# Editing an antibody Fv against the molybdopterin synthase sulfur carrier subunit

A loop phenylalanine lay at the heart of this site on the molybdopterin synthase sulfur carrier subunit from Sphingobacteriaceae. Around its ring were aliphatic strand residues, several acidic side chains and a lysine. All structures were modelled, and computation rather than experiment decided whether an edit strengthened binding, weakened it or left it unchanged.

Target sequence: MITLEFFAGLKDYFPAVMSLEEIPNDIGSLRRYLRGQKPLASALLEQCRFAVDDTFIDEDYRPHHGDIVLVIPPSSGG

Starting Fv: VH: EVKLEESGGGLVQAGGSMKLSCVASGFIFMIMFMNWVRQSPEKGLEWVAEILYDTLSYATHYAESVKGRFSISRDDSRSTVYLQMNNLRAEDTGIYYCTRTLSSPRRLMDYWGQGTSVTVSS VL: DIVLTQSPASLAVSPGQRATISCRPSESVFYNGINNLNWFQQKPGQPPKLLIYAASNLDSGVPARFTGSGSGTDFSLNIHPMEEDDIAMYFCQQYRDGITTFGGGTKLEIK

Predicted starting complex, target first:
Amino acid sequence: MITLEFFAGLKDYFPAVMSLEEIPNDIGSLRRYLRGQKPLASALLEQCRFAVDDTFIDEDYRPHHGDIVLVIPPSSGG
Amino acid sequence: EVKLEESGGGLVQAGGSMKLSCVASGFIFMIMFMNWVRQSPEKGLEWVAEILYDTLSYATHYAESVKGRFSISRDDSRSTVYLQMNNLRAEDTGIYYCTRTLSSPRRLMDYWGQGTSVTVSS
Amino acid sequence: DIVLTQSPASLAVSPGQRATISCRPSESVFYNGINNLNWFQQKPGQPPKLLIYAASNLDSGVPARFTGSGSGTDFSLNIHPMEEDDIAMYFCQQYRDGITTFGGGTKLEIK
């Protein structure tokens, strides 16, 4: 199980905190899963970055049991 | 390299107010919880306040000794955390440190600033 | 709030010997499968520095002569062999339900 935490405008589409029982194979798979759950958020999700602990992670990162994965949309005001 | 730099301390009369700032660099500020911890010879290290981040509605927690008098806030666009201190007492005298914690279950205070000195005179 | 009682308040140890510092929480700090007790070192004129997290895990860059142990309500920090660079104050710390507390500290000196 992993926990997802959605920042900023993503909270218009997802709960602020969401659990996934099945651990996705990698962040790329996670992004595709989220786009499938909320198609209206697809463009925003394409622009999002993901973080674990204090680090942005890439598409190939493999989540571990107990990970808290932060989902961070691009800055609207910079 | 992670840096936390506190400022705004000094001498203040009892009953007065003071606002501390802590500017962060070298890490992704918006994904960290932020804390103030103070230190005095009489009481040692004493946690003062915590502020969470966006997904947790920037929730705040306070030590009982400062509740109602102190207010923690943050500005993610400036990578800065603040501590507004009102109705100051002699017991609030000490060095005030800014520290970050990971959002993980461990909540580790892995980096600390140098501290800013606060002296409350009677 | 969970009170952390450290002992001794002050300790002098000869170089090469063993220093042992105790921390006793007023309630168990074992939850979520972990002993949630951390150790900090503070050298004169410096902020605290994380040494050990979750009772026994060394933070990055901490020498192996530091060892944390214990569980529940009884924890120890052990330094062996003692070196001059280890002169500092040592604090234990815990977090539970939004509240952080620290032990009173132990001053470690060279004998």
């Amino acid at each position: 199980m992993i926990t997802l935490e959605f920042f900023a405008g993503l909270k218009d589409y997802f709960p602020a905190v969401m659990s996934l029982e099945e651990i996705p194979n990698d962040i790329g798979s996670l992004r595709r899963y989220l786009r499938g759950q909320k198609p209206l958020a697809s463009a925003l999700l394409e622009q999002c970055r993901f973080a674990v602990d204090d680090t942005f992670i890439d598409e190939d990162y493999r989540p571990h049991h107990g990970d808290i994965v932060l989902v961070i949309p691009p800055s609207s005001g910079g | 390299e992670v840096k936390l730099e506190e400022s705004g301390g000094g001498l203040v009369q009892a009953g007065g107010s003071m606002k501390l700032s802590c500017v962060a660099s070298g890490f992704i500020f918006m994904i960290m919880f932020m804390n103030w911890v103070r230190q005095s010879p009489e009481k040692g290290l004493e946690w003062v306040a915590e502020i969470l981040y966006d997904t947790l509605s920037y929730a705040t927690h306070y030590a009982e000794s400062v509740k109602g008098r102190f207010s923690i806030s943050r500005d993610d666009s400036r990578s800065t955390v603040y501590l507004q201190m009102n109705n100051l007492r002699a017991e609030d005298t000490g060095i005030y440190y800014c520290t970050r914690t990971l959002s993980s279950p461990r909540r580790l205070m892995d980096y600390w600033g140098q501290g800013t000195s606060v002296t409350v005179s009677s | 709030d969970i009170v952390l009682t450290q002992s001794p308040a002050s300790l002098a140890v000869s170089p090469g010997q063993r220093a042992t510092i105790s921390c006793r929480p007023s309630e168990s700090v074992f939850y979520n499968g972990i002993n949630n007790l951390n150790w900090f070192q503070q050298k004169p004129g410096q902020p605290p520095k994380l040494l050990i997290y979750a009772a026994s895990n060394l933070d990055s860059g901490v020498p192996a002569r530091f060892t944390g142990s214990g569980s529940g309500t009884d924890f120890s920090l052990n330094i062996h062999p003692m070196e001059e660079d280890d002169i500092a104050m040592y604090f234990c710390q815990q977090y539970r339900d939004g509240i952080t507390t620290f032990g009173g500290g132990t001053k470690l000196e060279i004998k």

HC and LC denote the binder's heavy and light chains, each numbered sequentially rather than by an antibody scheme. The starting contacts all came from HC. CDR-H1 covered target F7, F56, L70 and I72, CDR-H2 met the target stretch from E5 to K11, and CDR-H3 lay against target D53 and D54. Each step edited the parent, meaning the best design up to that point.

## 1. HC D54N

HC D54N, in CDR-H2, scored far below the parent. The aspartate had rested against target F7, hydrogen-bonded to the backbone of target A8, and held target K11 through a salt bridge and a hydrogen bond from its own backbone. With asparagine, the complex could not be modelled reliably. The amide is similar in size but neutral, which suggested that the charge mattered.

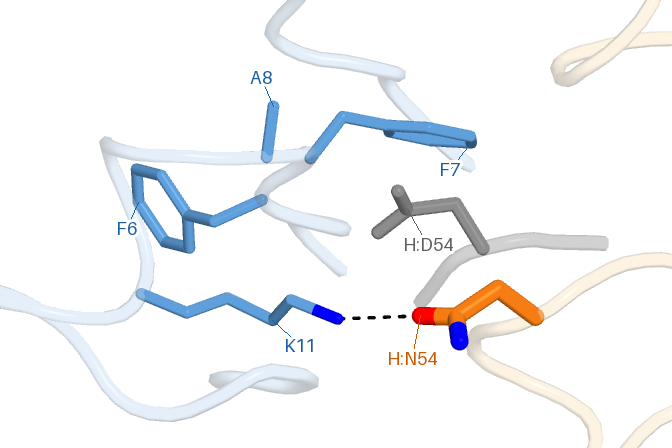
HC D54N, with the old side chain in gray, the new one in orange and target F6, F7, A8 and K11 in blue. In every panel, a dashed line is a polar contact in that particular model; only those that persist from model to model count as bonds in the text.

## 2. HC S104W

HC S104W, in CDR-H3, was a predicted loss. Serine had only grazed target D53 and I68, whereas tryptophan packed against I68. That added hydrophobic contact did not explain the decline.

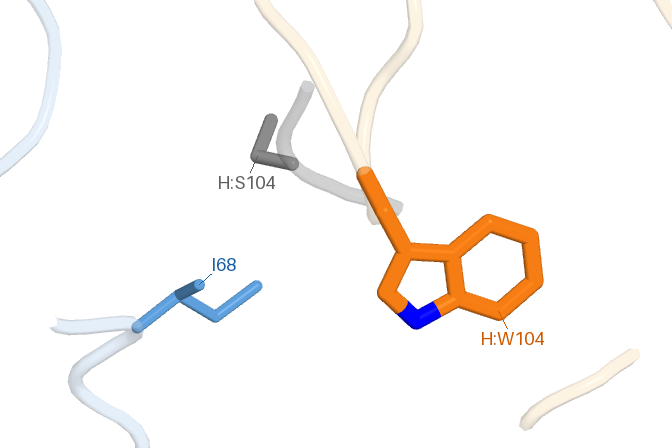
HC S104W beside target I68, with the old binder superimposed on the new pose.

## 3. HC D54G

HC D54G brought a large predicted loss, and the binder's placement became uncertain. Glycine left no side chain to pair with target K11 or lean on target F7, and it may also have loosened the loop.

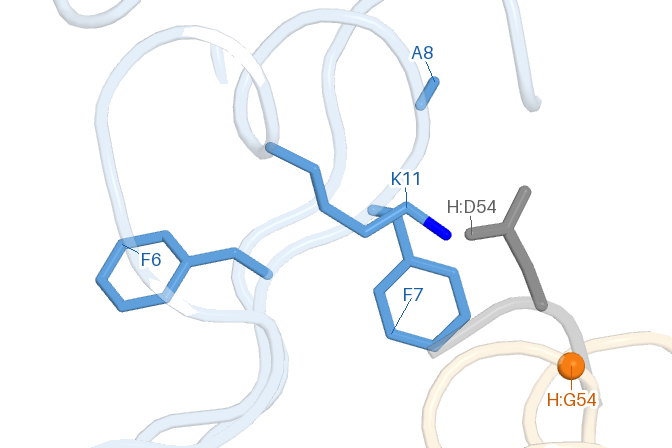
HC D54G with target F6, F7, A8 and K11.

## 4. HC I28K

With HC I28K, in CDR-H1, the design scored below the parent. Isoleucine had lain against target T55 and F56, while lysine gave no dependable model. A flexible, charged side chain was probably a poorer partner for the aromatic ring.

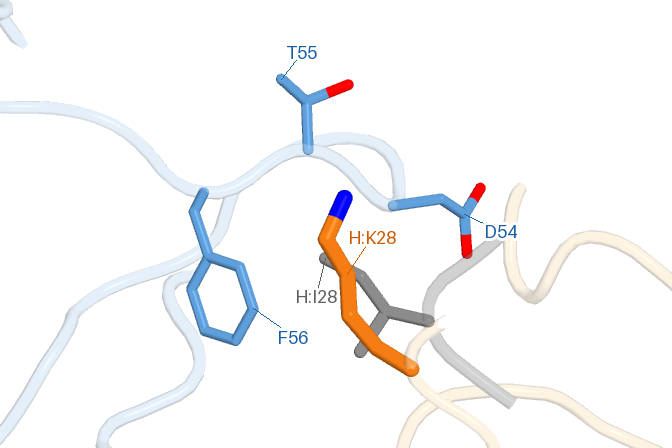
HC I28K near target D54, T55 and F56.

## 5. HC D54I

HC D54I scored far below the parent, with no trustworthy pose. Isoleucine could in principle pack against target F7, but its side chain could replace neither the salt bridge to target K11 nor the hydrogen bond to target A8.

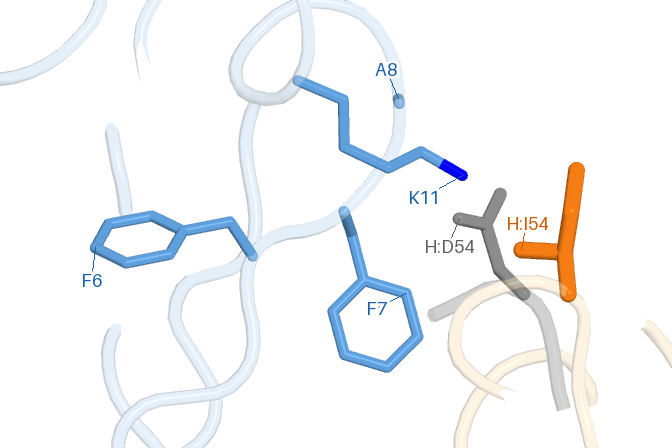
HC D54I beside target F6, F7, A8 and K11.

## 6. HC Y53I

A large predicted loss followed HC Y53I in CDR-H2. Tyrosine had hydrogen-bonded to target E5 while packing against target E5, F7 and L70. The variant could not be placed with confidence, perhaps because isoleucine lacked both the ring's reach and its hydroxyl.

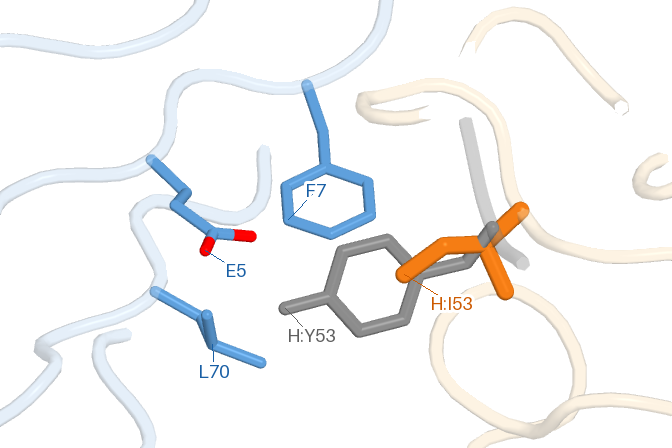
HC Y53I with target E5, F7 and L70.

## 7. HC D54L

HC D54L produced a large predicted loss and left the binding mode unresolved. Leucine branches at the same atom as aspartate but is nonpolar. Together with the asparagine, glycine and isoleucine results, this implied that the position depended on a carboxylate facing target K11.

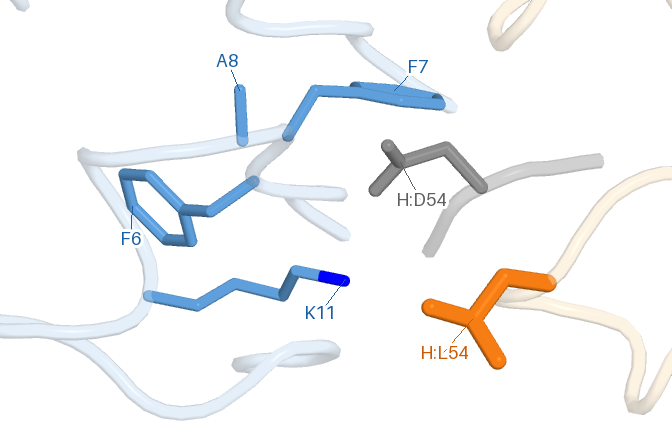
HC D54L near target F6, F7, A8 and K11.

## 8. HC T55I

HC T55I, in CDR-H2, scored far below the parent. Threonine had fitted against target E5, F6 and F7 and hydrogen-bonded to E5. Isoleucine kept the branching but traded the hydroxyl for nonpolar bulk, a plausible reason why no reliable complex emerged.

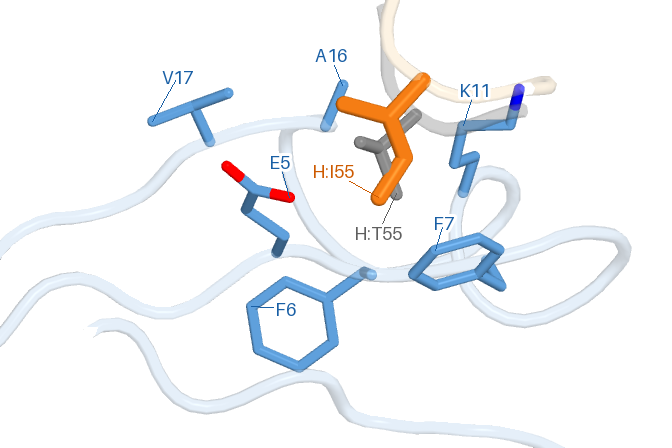
HC T55I among target E5, F6, F7, K11, A16 and V17.

## 9. HC I31K

The CDR-H1 edit HC I31K led to a large predicted loss. Isoleucine had nestled among target F7, D54 and L70, and the lysine variant had no convincing pose. Although target D54 offered an opposite charge, placing lysine beside the hydrophobic residues probably cost more than any pairing could repay.

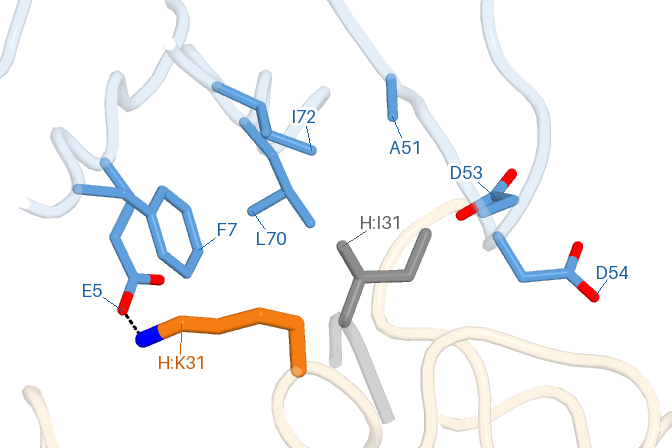
HC I31K with target E5, F7, A51, D53, D54, L70 and I72.

## 10. HC M30F

HC M30F, in CDR-H1, scored far above the parent and was carried forward. Phenylalanine touched the same target residues as methionine, F7 and I72, but a rigid aromatic ring probably fitted that hydrophobic surface better than a flexible chain.

Elsewhere, HC T55 exchanged its hydrogen bond to target E5 for one to the backbone of target F6, and its packing shifted from target F7 to A16.

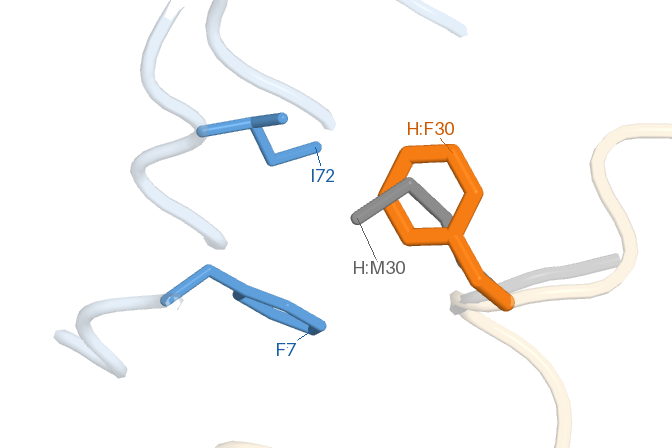
HC M30F beside target F7 and I72.

## 11. HC T55L

HC T55L, made on the parent carrying HC F30, was a large predicted loss. Threonine had contacted target E5, F6 and A16 and hydrogen-bonded to the F6 backbone. Leucine, like isoleucine before it, left the pose in doubt, suggesting that this position needed a small polar side chain.

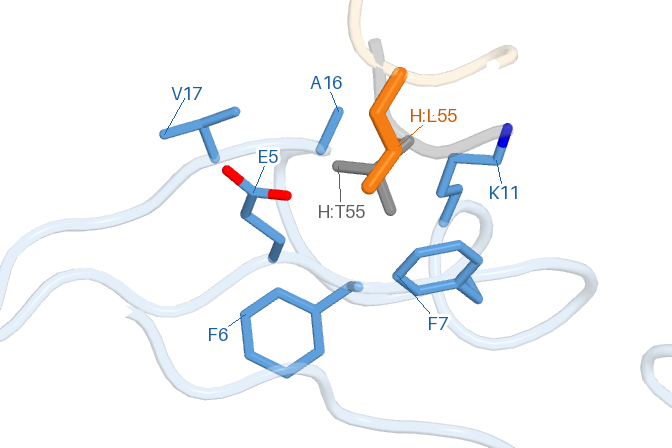
HC T55L among target E5, F6, F7, K11, A16 and V17.

## 12. HC S104T

HC S104T scored about level with the parent and was not kept. Serine had brushed target I68, and threonine made only glancing contact with target D53 and I68. This peripheral position seemed to tolerate an extra methyl group, though not the bulk of tryptophan.

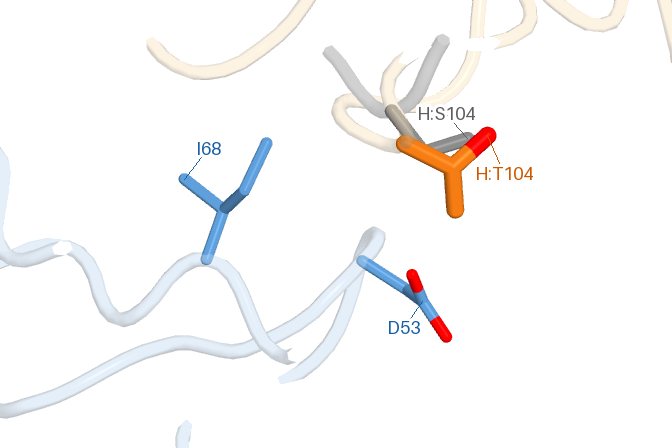
HC S104T near target D53 and I68.

## 13. HC Y53E

With HC Y53E, the design scored far below the parent and could not be positioned reliably. Glutamate removed the ring that had met target F7 and L70, and it would have put a negative charge near target E5. Both replacements of this tyrosine were consistent with a need for its aromatic ring, its hydroxyl or both.

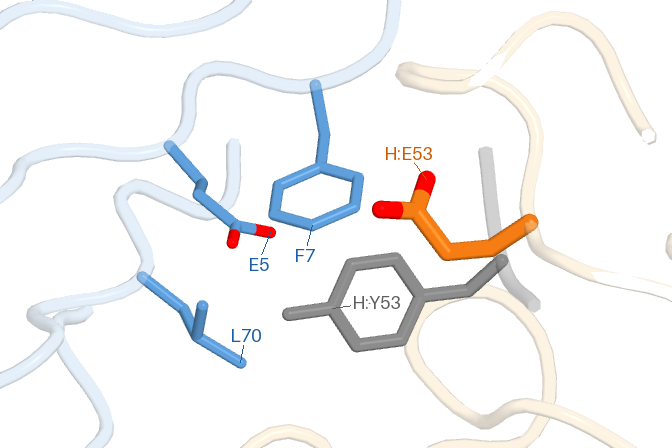
HC Y53E with target E5, F7 and L70.

## 14. HC I31M

HC I31M gave a large predicted loss. Methionine kept isoleucine's contacts with target D54 and L70 and also reached target A51 and I72. Meanwhile, HC Y53 lost touch with target L70. HC T55 regained its hydrogen bond to target E5 and its contact with F7, giving up the F6 backbone bond and A16.

The wider reach did not help. As lysine had also fared badly here, a compact, branched side chain probably suited this spot better than a long one.

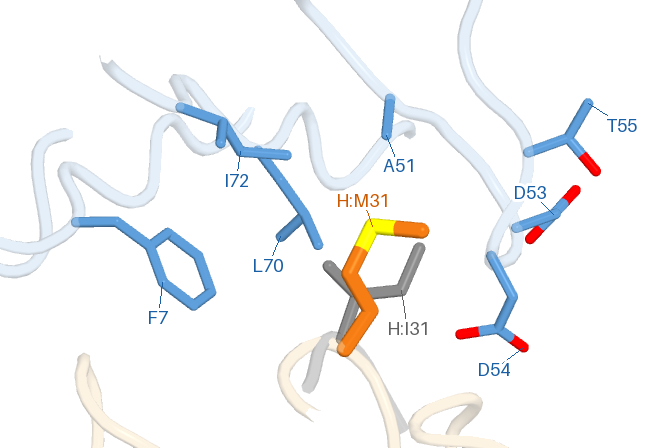
HC I31M among target F7, A51, D53, D54, T55, L70 and I72.

## 15. HC I28A

HC I28A scored far below the parent. Alanine still touched target F56, but presumably covered less of the ring. HC D54 lost its backbone hydrogen bond to target K11, HC I31 gained contact with target F7, and HC T55 switched partners as in step 14. Either the reduced packing or these wider shifts could have contributed.

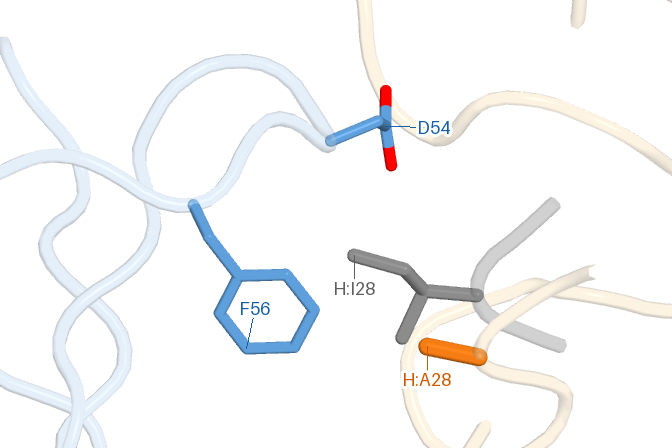
HC I28A beside target D54 and F56.

## 16. HC F30Y

HC F30Y resulted in a large predicted loss. Phenylalanine had sat against target F7 and I72, and adding a hydroxyl left no credible model of the complex. The polar group may have lacked room or a hydrogen-bond partner there.

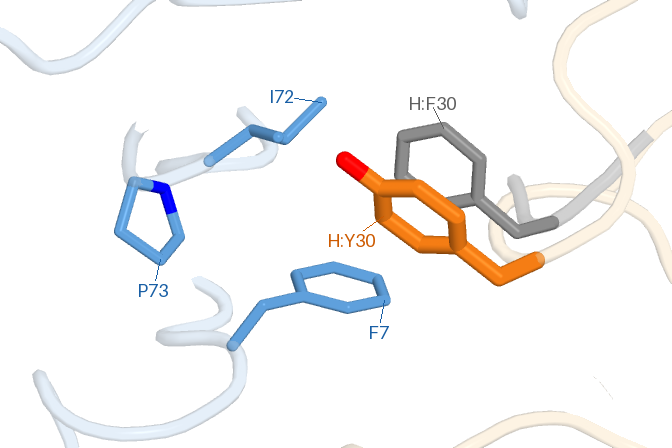
HC F30Y with target F7, I72 and P73.

## 17. HC L56R

HC L56R, in CDR-H2, was a predicted gain and was retained. Leucine had only skimmed target E5 and V17, whereas arginine formed a salt bridge with E5 and packed against V17. Its long aliphatic stem and positive tip appeared to suit this mixed surface.

HC I31 also gained contact with target F7, while HC Y53 lost target L70. HC T55 returned to its E5 hydrogen bond and F7 contact on the target, releasing the F6 backbone bond and A16.

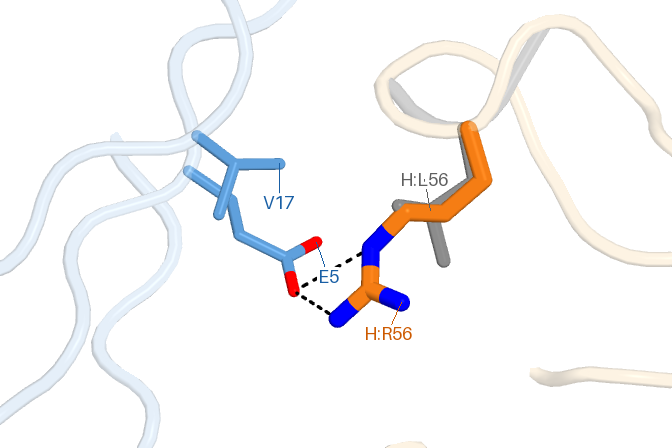
HC L56R beside target E5 and V17.

## The resulting design and what the target favored

The best design carried HC M30F and HC L56R. It scored far above the start, and its interface was predicted with confidence.

Final Fv: VH: EVKLEESGGGLVQAGGSMKLSCVASGFIFFIMFMNWVRQSPEKGLEWVAEILYDTRSYATHYAESVKGRFSISRDDSRSTVYLQMNNLRAEDTGIYYCTRTLSSPRRLMDYWGQGTSVTVSS VL: DIVLTQSPASLAVSPGQRATISCRPSESVFYNGINNLNWFQQKPGQPPKLLIYAASNLDSGVPARFTGSGSGTDFSLNIHPMEEDDIAMYFCQQYRDGITTFGGGTKLEIK

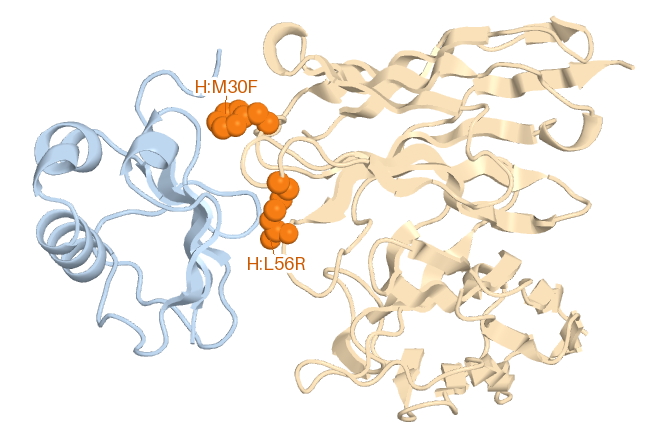
The whole final complex, with the target in pale blue, the binder in pale orange and the side chains changed by HC M30F and HC L56R as orange spheres.

In CDR-H1, the predictions favored hydrophobic side chains of particular shapes: phenylalanine at HC 30 against target F7 and I72, isoleucine at HC 31 against target F7 and L70, and isoleucine at HC 28 against target F56.

In CDR-H2, they favored matched polar chemistry. HC D54 supplied a negative charge for target K11, while the aromatic HC Y53, the small polar HC T55 and the positive HC R56 converged on target E5. HC M32, R100 and L102 held on to target D54, R100 through a salt bridge, and HC P105 met target I68, but these positions went untested.

The predictions argued against removing the charge at HC 54, replacing the tyrosine at HC 53, or putting larger nonpolar residues at HC 55. They also disfavored lysine or alanine at HC 28, a ring hydroxyl at HC 30, long flexible side chains at HC 31 and tryptophan at HC 104.